# A nanobody against a bacterial reverse transcriptase

How can a small protein grip a surface where positive, negative and oily side chains sit close together? This site, formed by helices and loops of a bacterial RNA-directed DNA polymerase (reverse transcriptase), poses that problem. Burying its nonpolar groups releases water, but covering its polar groups is costly unless the binder supplies partners for them.

Target sequence, possibly one domain of the enzyme: MREMYERLHLRVNEKKTEVGPVFGRKFLGYCLRRWSGNTVKVAVASKALDTFKQRIRDITRRVGGKSLKQVAEQMREYLPGWKAYFSLAQTPQTFKDLDSWTRHRLRAIQLKQWRTGTTAYSRLRALGATHELAALIAGGTGSWWGHSEAGLNRILTVKYFDDLGFPRLT

Starting nanobody (VHH): QVQLVESGGGLVQAGGSLRLSCAASGFTGEVDNMYWYRQAPGKEREWVAAIWIGVGLTEYADSVKGRFTISRDNAKNTVYLQMNSLKPEDTAVYYCYVNDGGDYWGQGTQVTVSA

Modelled complex:
């Protein structure tokens, strides 16, 4: 905690026990959060999380006519800077959750861009899906969110999106 | 040992409401994200809703958006699905699901919506 204060030139608000931004320009977007026992951790403030969520929604908007490559370019313009700015946050689960949510949206985009069950089946088979899994996902293409985790995640993996150039927080 | 237990299913008339619960146990920490799926007889299992618990994000299938609400109990590893304005086509076995180092499914709870 103190080492982080020195790096960020942060000052703790000693009058408050609330979680929130803690003073000075170096604390913009950070807050202090109570953890198990008597420890306190530096976290991303809810306002900064809301801004991040909105930016990802804007980039991953399915009606924009963008290819996944163009989406990756836009994310490369945003995520690395955000990650670097919040690098002192002591809450790794927050970053994992945001990455997981982002991939959920990316999988939905991929399904929409394949447009038909025939194309989805063909593309999934080319990516190494079994006939059974590809047929299952292709048969449910009208419910494109419905397969983004419990099936599609085994084919459109973290590696798949890494290879397309998508940045991650983790 | 990881377990997911659904409850709250039942028989309800069209236009009615039900609240499903999914209690998670045996996980090393808080469950990060949970999903609701459903499976009608003779149909494929389909996703209904998801929650990323630590960041308060929710997503819904188009067929239930505006009618169903996923939420959590902050003090427990329990996630709820509030189902309003139920339709006969919502009749299914509802499952909770976690993808955290493996595929973990609950036993399911039956929801039946009569006309």
């Amino acid at each position: 905690m103190r080492e982080m204060y020195e790096r960020l030139h942060l000052r703790v608000n000693e009058k408050k026990t609330e979680v929130g931004p803690v003073f000075g320009r170096k604390f913009l977007g950070y807050c202090l959060r109570r953890w198990s026992g008597n420890t306190v951790k530096v976290a991303v403030a809810s306002k900064a999380l809301d801004t991040f969520k909105q930016r990802i929604r804007d980039i991953t908007r399915r009606v924009g006519g963008k290819s996944l490559k163009q989406v990756a370019e836009q994310m490369r313009e945003y995520l690395p800077g955000w990650k670097a700015y919040f690098s002192l946050a002591q809450t790794p689960q927050t970053f994992k959750d945001l990455d997981s949510w982002t991939r959920h949206r990316l999988r939905a985009i991929q399904l929409k861009q394949w447009r038909t069950g025939t194309t989805a089946y063909s593309r999934l088979r080319a990516l190494g899906a079994t006939h059974e899994l590809a047929a299952l996902i292709a048969g449910g293409t009208g419910s494109w969110w419905g397969h983004s985790e419990a099936g599609l995640n085994r084919i459109l993996t973290v590696k798949y999106f890494d290879d397309l150039g998508f940045p991650r927080l983790t | 040992q990881v377990q997911l237990v659904e409850s709250g299913g039942g028989l309800v008339q069209a236009g009615g409401s039900l609240r499903l619960s999914c209690a998670a146990s045996g996980f090393t920490g808080e469950v990060d994200n949970m999903y609701w799926y459903r499976q009608a007889p003779g149909k494929e299992r389909e996703w209904v809703a998801a929650i990323w618990i630590g960041v308060g994000l929710t997503e819904y299938a188009d067929s239930v958006k505006g009618r169903f609400t996923i939420s959590r109990d902050n003090a427990k590893n329990t996630v709820y699905l509030q189902m309003n304005s139920l339709k006969p086509e919502d009749t299914a076995v509802y499952y909770c699901y976690v993808n955290d180092g493996g595929d973990y499914w609950g036993q399911g709870t039956q929801v039946t919506v009569s006309a």

All structures and binding effects here are computed predictions, not experimental measurements. Residues are numbered sequentially along each chain, without an antibody numbering scheme, and the CDRs are the nanobody's variable loops. Each round mutates the binder and compares the result with the baseline, the best design so far.

## Round 1: W52V

Q: Binder Trp52, in CDR2, lies against target Asp97, Ser100, Trp101 and His104 and hydrogen-bonds to Ser100. What happens with valine there?

A: The variant is far less likely to bind, by the model, and the baseline stands. No reliable binding arrangement emerges. Valine probably cannot cover the helix surface that the broad indole ring spans, and its side chain cannot hydrogen-bond.

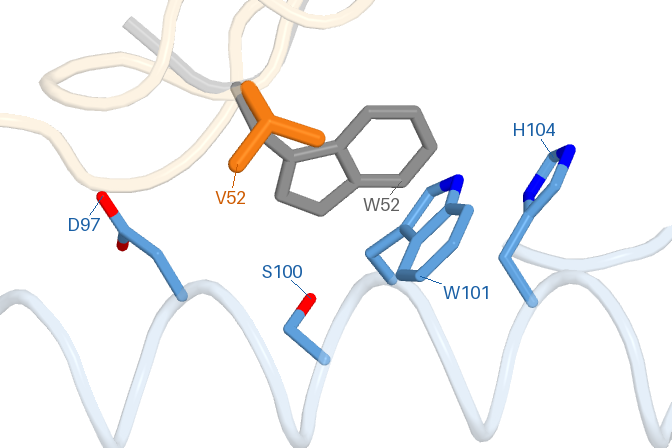
W52V overlaid on the baseline pose near target Asp97, Ser100, Trp101 and His104, with the old side chain gray, the new one orange and target residues blue, as in every close-up. Only one of the repeated predictions is pictured each time, with dashes for its possible hydrogen bonds; the description keeps to bonds found in a majority of the models.

## Round 2: D32H and Y35E

Q: In CDR1, binder Asp32 hydrogen-bonds to target Gln93 and sits near the like-charged target Asp97, while binder Tyr35 rests on target Glu149. How do histidine and glutamate compare?

A: The pair is predicted to be advantageous and becomes the baseline. His32 touches Gln93 without the hydrogen bond, Glu35 still meets Glu149, and binder Glu59 loses contact with target Trp145. Relief of repulsion near Asp97 is a plausible cause, though this round cannot separate the mutations.

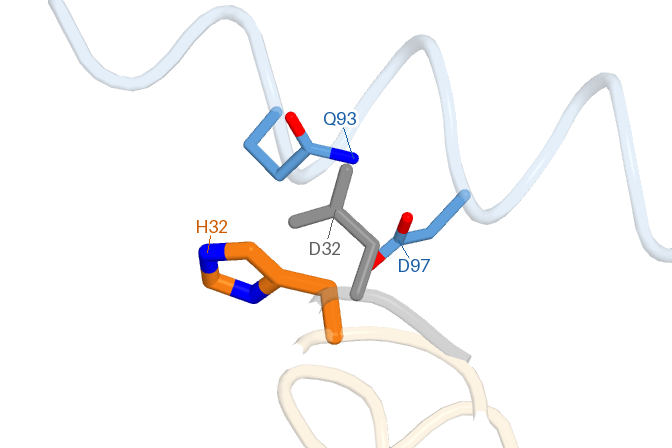
D32H beside target Gln93 and Asp97.

## Round 3: H32N and N33E

Q: Binder His32 leans on target Gln93, and its neighbor Asn33 has no consistent target contact. What follows when they become asparagine and glutamate?

A: This design is less likely to bind, by the model, so neither mutation is kept. Asn32 only grazes target Gln93 and Asp97, and Glu33 lands near target Glu149. Lost packing, added repulsion or both could be responsible.

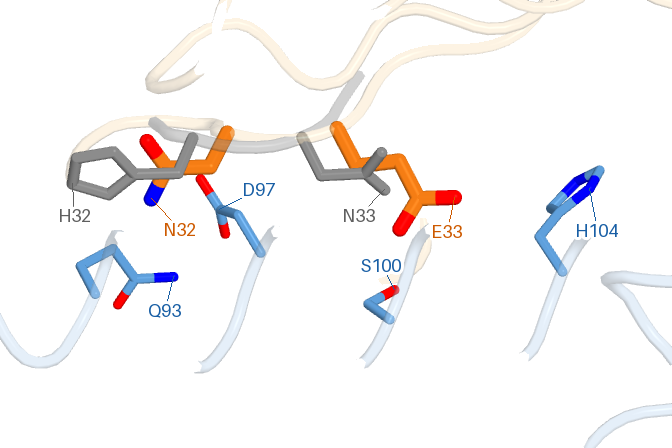
H32N and N33E with target Gln93, Asp97, Ser100 and His104.

## Round 4: L57A and D103E

Q: Binder Leu57, in CDR2, touches target Lys53 and Trp101, and binder Asp103, in CDR3, forms a salt bridge with target Arg154. What comes of shortening the first and lengthening the second?

A: The result is more likely to bind, by the model, and both mutations enter the baseline. Ala57 retains contact with Trp101 alone, and Glu103 keeps the salt bridge. A smaller residue may let CDR2 settle against the target, or a longer acid may reach more comfortably, but the contacts do not identify the cause.

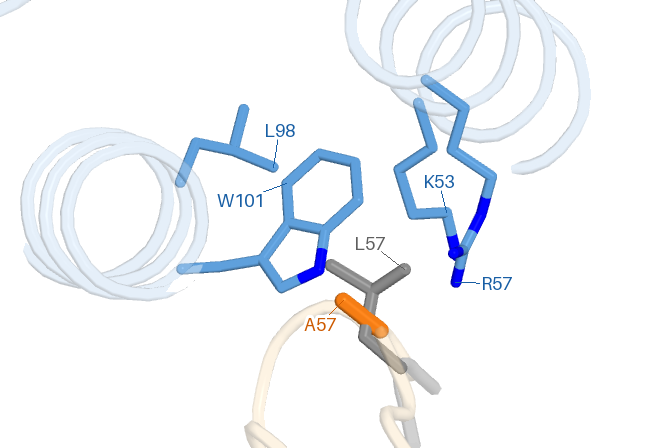
L57A among target Lys53, Arg57, Leu98 and Trp101.

## Round 5: W52P

Q: Binder Trp52 now sits against target Ser100, Trp101 and His104, still hydrogen-bonded to Ser100. How does proline fare in its place?

A: Proline is predicted to be severely damaging and is discarded. The model finds no convincing way to dock this variant. Like valine, proline lacks the indole's area and hydrogen-bond donor, and it may also distort the CDR2 backbone.

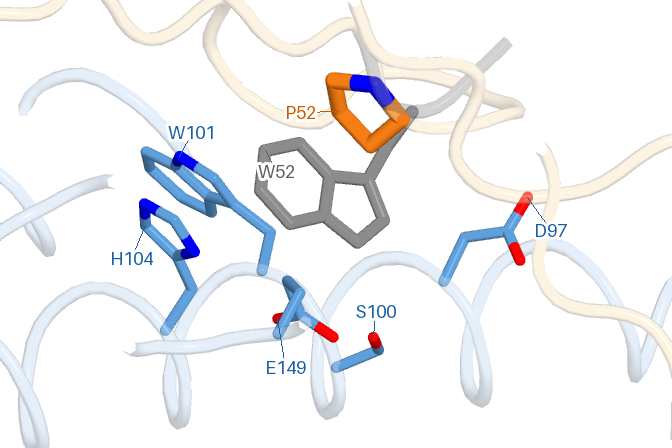
W52P overlaid on the baseline pose, with target Asp97, Ser100, Trp101, His104 and Glu149.

## Round 6: G56K

Q: Binder Gly56, in CDR2, just brushes target Lys53. What does a lysine do here?

A: It is predicted to be tolerated, with no clear gain, and the baseline stays. Lys56 hydrogen-bonds to Lys53 through the backbone. Its flexible side chain can presumably keep the two positive charges apart.

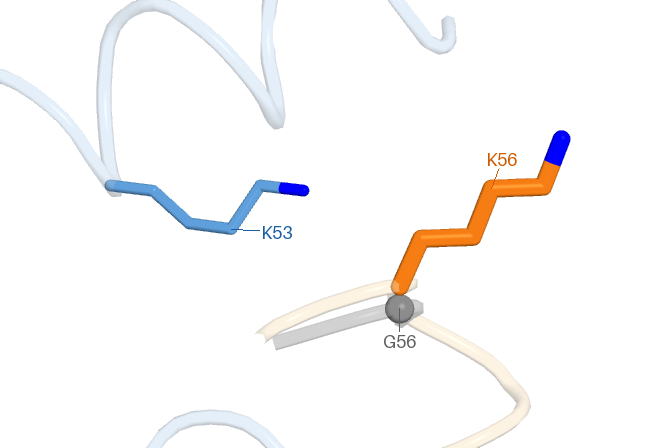
G56K next to target Lys53.

## Round 7: T58I and E103N

Q: Binder Thr58, in CDR2, makes a backbone hydrogen bond to target Arg57, and binder Glu103 pairs with target Arg154. What is the effect of isoleucine and asparagine, respectively?

A: The variant is about as likely to bind, by the model, and is not carried forward. Ile58 hardly reaches Arg57, while Asn103 exchanges the salt bridge for contact with target Glu149. Neither original interaction seems essential, perhaps because water competes well for these polar groups, although opposing effects could be cancelling.

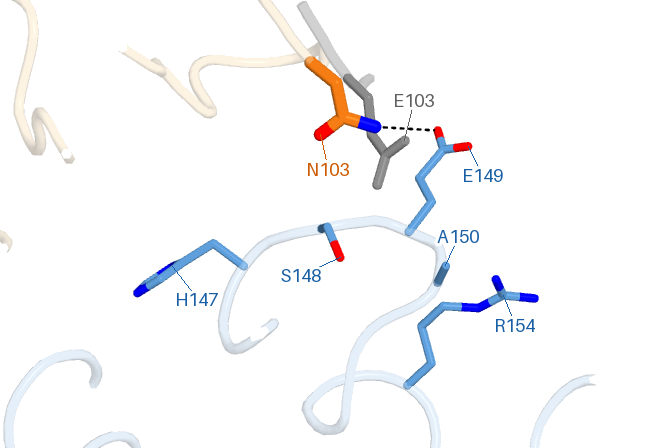
E103N with target His147, Ser148, Glu149, Ala150 and Arg154.

## Round 8: E35K and V55K

Q: Binder Glu35 lies against target Glu149 despite their matching charges. Binder Val55, in CDR2, nestles against target Thr94, Asp97 and Leu98, with a backbone hydrogen bond to target Lys53. What if both become lysine?

A: The model makes this design much less likely to bind, and the baseline is unchanged. There is no trustworthy complex to inspect. Lys55 would bring a long, charged side chain into a partly nonpolar spot near Lys53, which makes it a suspect, but Lys35 may share the blame.

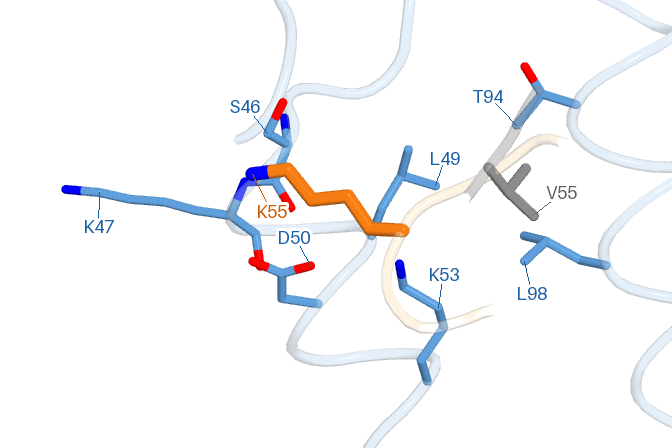
V55K overlaid on the baseline pose, with target Ser46, Lys47, Leu49, Asp50, Lys53, Thr94 and Leu98.

## Round 9: W52E and Y97F

Q: Binder Trp52 contacts target Ser100, Trp101 and His104, while binder Tyr97, at the base of CDR3, skims target Ala150. How do glutamate at 52 and phenylalanine at 97 perform?

A: Together they are predicted to be highly damaging, and both are dropped. The binder's placement becomes uncertain. Given the valine and proline results, losing tryptophan is the likelier cause, especially with an acid arriving near target Asp97. Y97F is not assessed separately.

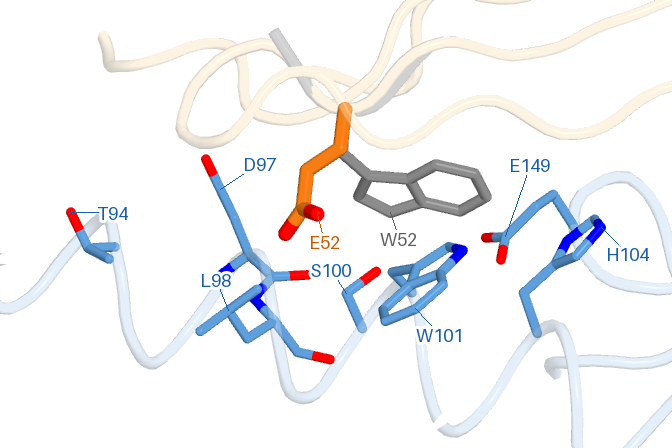
W52E overlaid on the baseline pose, with target Thr94, Asp97, Leu98, Ser100, Trp101, His104 and Glu149.

## Round 10: H32Y and E35Y

Q: Binder His32 touches target Gln93, and binder Glu35 touches target Glu149. What happens with tyrosine at both CDR1 positions?

A: Binding is less likely, by the model, so the baseline holds. The binder shifts on the target, and Tyr32 finds no lasting contact, while Tyr35 rests on Glu149. The larger ring may fit poorly at position 32, though this is only an inference from a paired change.

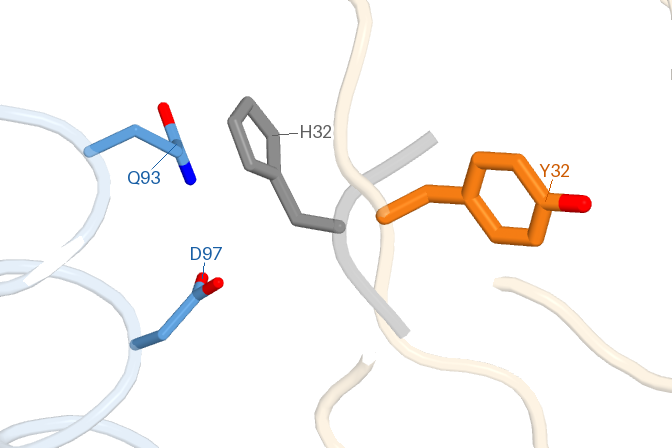
H32Y near target Gln93 and Asp97.

## Round 11: H32Q

Q: What if binder His32, which lies against target Gln93, becomes glutamine?

A: The mutation is predicted to be tolerated but does not displace the baseline. The binder moves, and Gln32 packs against target Asp97 and hydrogen-bonds to both it and target Ser100. Glutamine resembles histidine in reach and polarity, which may let it trade one set of contacts for another of similar value.

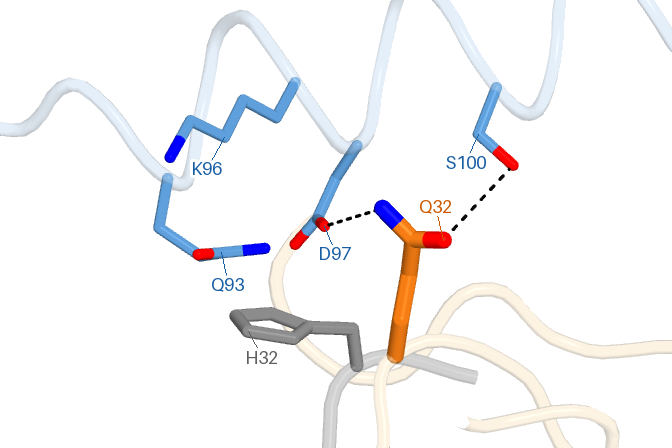
H32Q with target Gln93, Lys96, Asp97 and Ser100.

## Round 12: T58H

Q: Binder Thr58 hydrogen-bonds through the backbone to target Arg57. Does histidine change the outlook?

A: By the model, binding is about equally likely, and threonine stays. His58 makes only glancing contact with Arg57, while binder framework residue Tyr37 gains a hydrogen bond to the backbone of target Ala150. Together with round 7, this suggests that the bond at position 58 is dispensable.

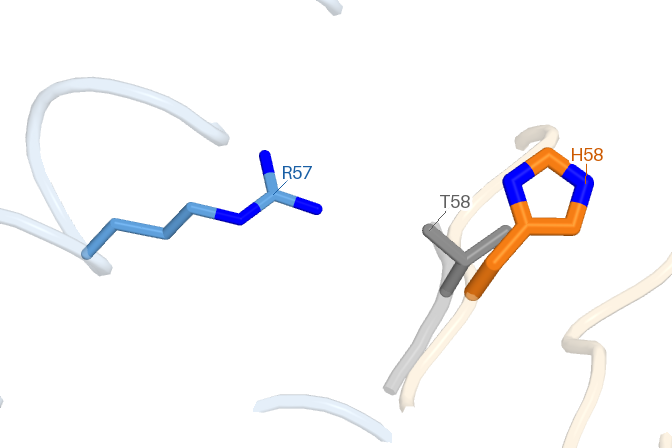
T58H beside target Arg57.

## Round 13: E59I

Q: Binder Glu59, in CDR2, forms salt bridges with target Arg57 and Arg105, hydrogen-bonds to target Trp101, and also touches target His104 and Trp145. What does isoleucine do in this setting?

A: It is predicted to be very damaging and is not kept. Ile59 touches only His104. Despite the aromatic neighbors, this spot appears to need a carboxylate, since a hydrocarbon can neither balance the arginines nor accept a hydrogen bond from Trp101.

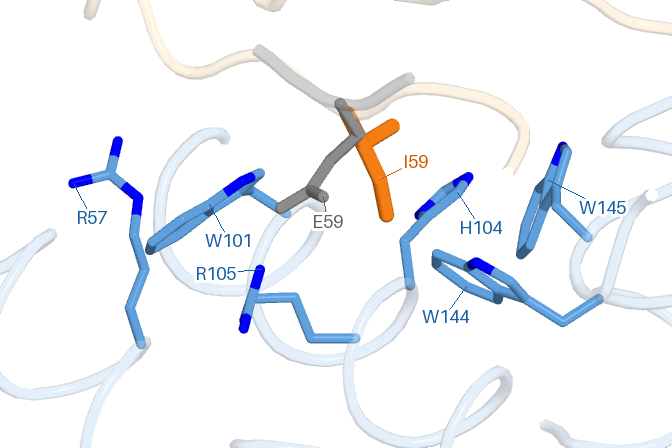
E59I among target Arg57, Trp101, His104, Arg105, Trp144 and Trp145.

## Round 14: G54I

Q: Binder Gly54, in CDR2, has only fleeting contact with target Asp97. How does a branched, nonpolar side chain fare?

A: Isoleucine is predicted to be tolerated, and the baseline remains. Ile54 lies against target Gln93, Thr94 and Asp97, with a backbone hydrogen bond to Asp97. The added contact brings no clear benefit, possibly because covering polar groups or losing glycine's backbone freedom offsets it.

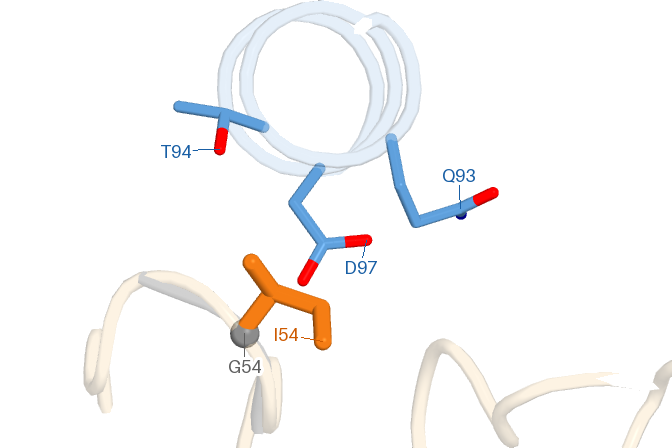
G54I against target Gln93, Thr94 and Asp97.

## Round 15: Y97R

Q: Binder Tyr97 lightly touches target Ala150, beside the acidic Glu149. What follows from placing arginine here?

A: The design is no more or less likely to bind, by the model, and tyrosine is retained. Arg97 only skims Glu149 and Ala150 and forms no salt bridge. The position seems too peripheral for the opposite charge to help.

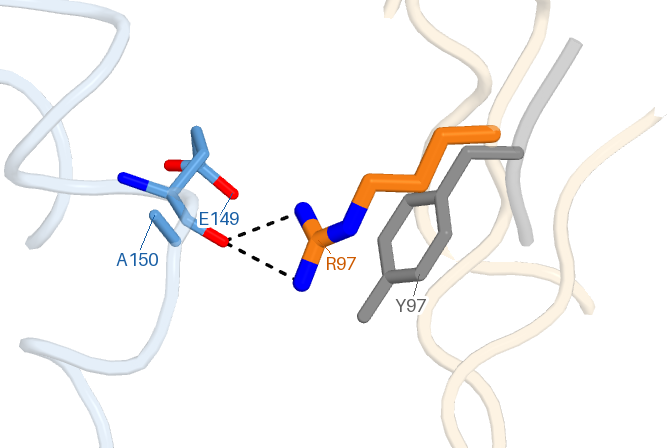
Y97R near target Glu149 and Ala150.

## Round 16: E35Y

Q: Binder Glu35 sits against the like-charged target Glu149. What happens when it alone returns to the starting tyrosine?

A: The reversal is predicted to be tolerated, without a clear advantage, so Glu35 stays. Tyr35 also packs against Glu149, suggesting that this spot accepts either residue. That points to position 32 as the likelier source of both the gain in round 2 and the loss in round 10.

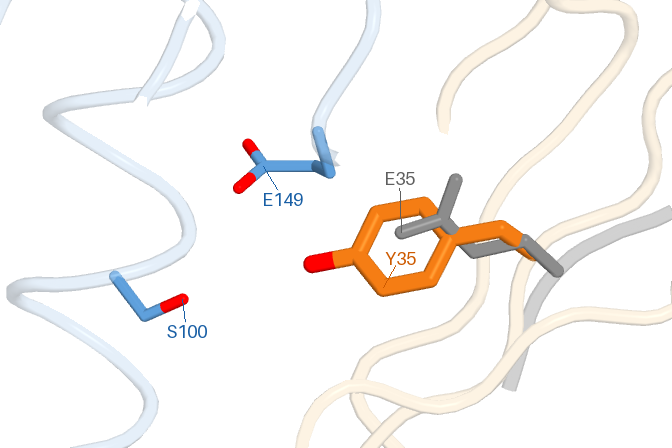
E35Y with target Ser100 and Glu149.

## Round 17: W52F and G56D

Q: Binder Trp52 hydrogen-bonds to target Ser100 and lies on target Trp101 and His104, while binder Gly56 grazes target Lys53. How do phenylalanine and aspartate compare?

A: This variant is far less likely to bind, by the model, and is set aside. The binder shifts. Phe52 keeps Trp101 and His104 but loses Ser100, and Asp56 makes a backbone hydrogen bond to Lys53. An aromatic ring alone probably cannot replace the larger, hydrogen-bonding indole, though a cost from Asp56 cannot be excluded.

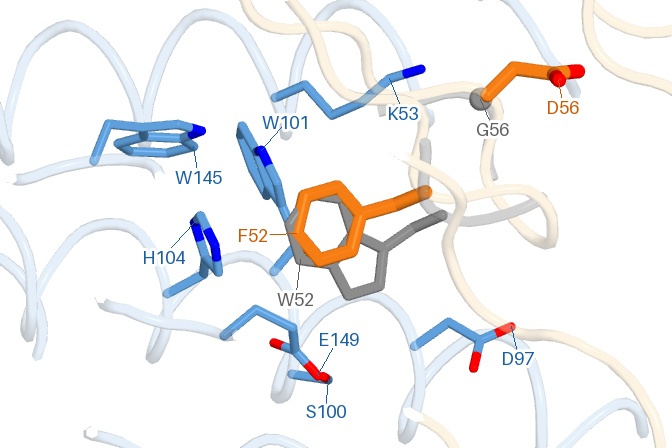
W52F and G56D with target Lys53, Asp97, Ser100, Trp101, His104, Trp145 and Glu149.

## Round 18: N99Y

Q: Binder Asn99, in CDR3, makes faint contact with target Glu149 and Asn153. What does tyrosine do there?

A: The mutation is predicted to be advantageous and joins the baseline. Tyr99 packs against Glu149, and the binder repositions. In CDR1, Glu30 gains a salt bridge to target Lys96, while His32 leaves target Gln93 for Lys96 and Ser100. The benefit may come from the ring's own packing, the reseating of CDR1, or both.

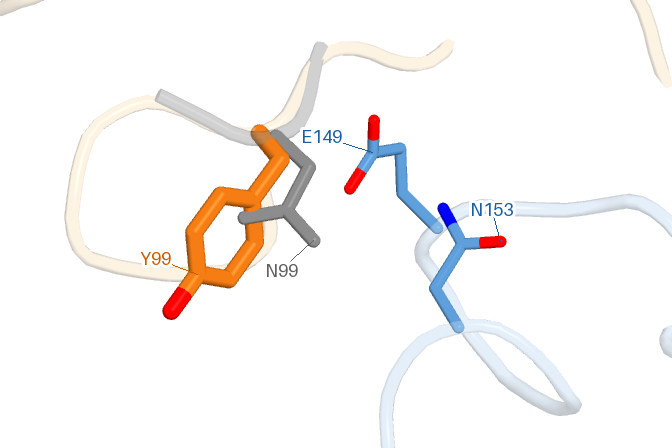
N99Y beside target Glu149 and Asn153.

## The resulting design

The best design overall carries D32H, Y35E, L57A, N99Y and D103E. By the model, it is far more likely to bind than the starting nanobody, and its interface is predicted with confidence.

Final sequence: QVQLVESGGGLVQAGGSLRLSCAASGFTGEVHNMEWYRQAPGKEREWVAAIWIGVGATEYADSVKGRFTISRDNAKNTVYLQMNSLKPEDTAVYYCYVYDGGEYWGQGTQVTVSA

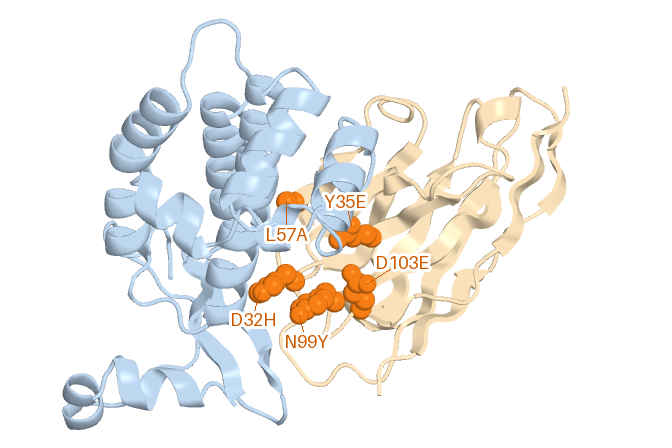
The whole final complex, with the target pale blue, the binder pale orange and side chains that differ from the start as orange spheres.

## What this target wants from a binder

The predictions favor an interface built around CDR2. Binder position 52 calls for tryptophan, covering target Trp101 and His104 and hydrogen-bonding to Ser100. Position 59 calls for glutamate, pairing with target Arg57 and Arg105 and hydrogen-bonding to Trp101. Compact, nonpolar Val55 suits the patch at target Thr94 and Leu98, and alanine suffices at 57, although neither is tested alone.

Around that core, the predictions favor histidine or glutamine at binder position 32, near target Asp97, and tyrosine at 99, against target Glu149. Binder Glu30 adds a modelled salt bridge to target Lys96. Positions 35, 54, 56, 58, 97 and 103 accept some substitutions with little predicted effect, even when contacts come or go.

The clearest things to avoid, by the model, are replacing binder Trp52 and putting a hydrocarbon in place of Glu59. Paired mutations also caution against lysine at 55 or 35, glutamate at 33, and asparagine, tyrosine or the starting aspartate at 32.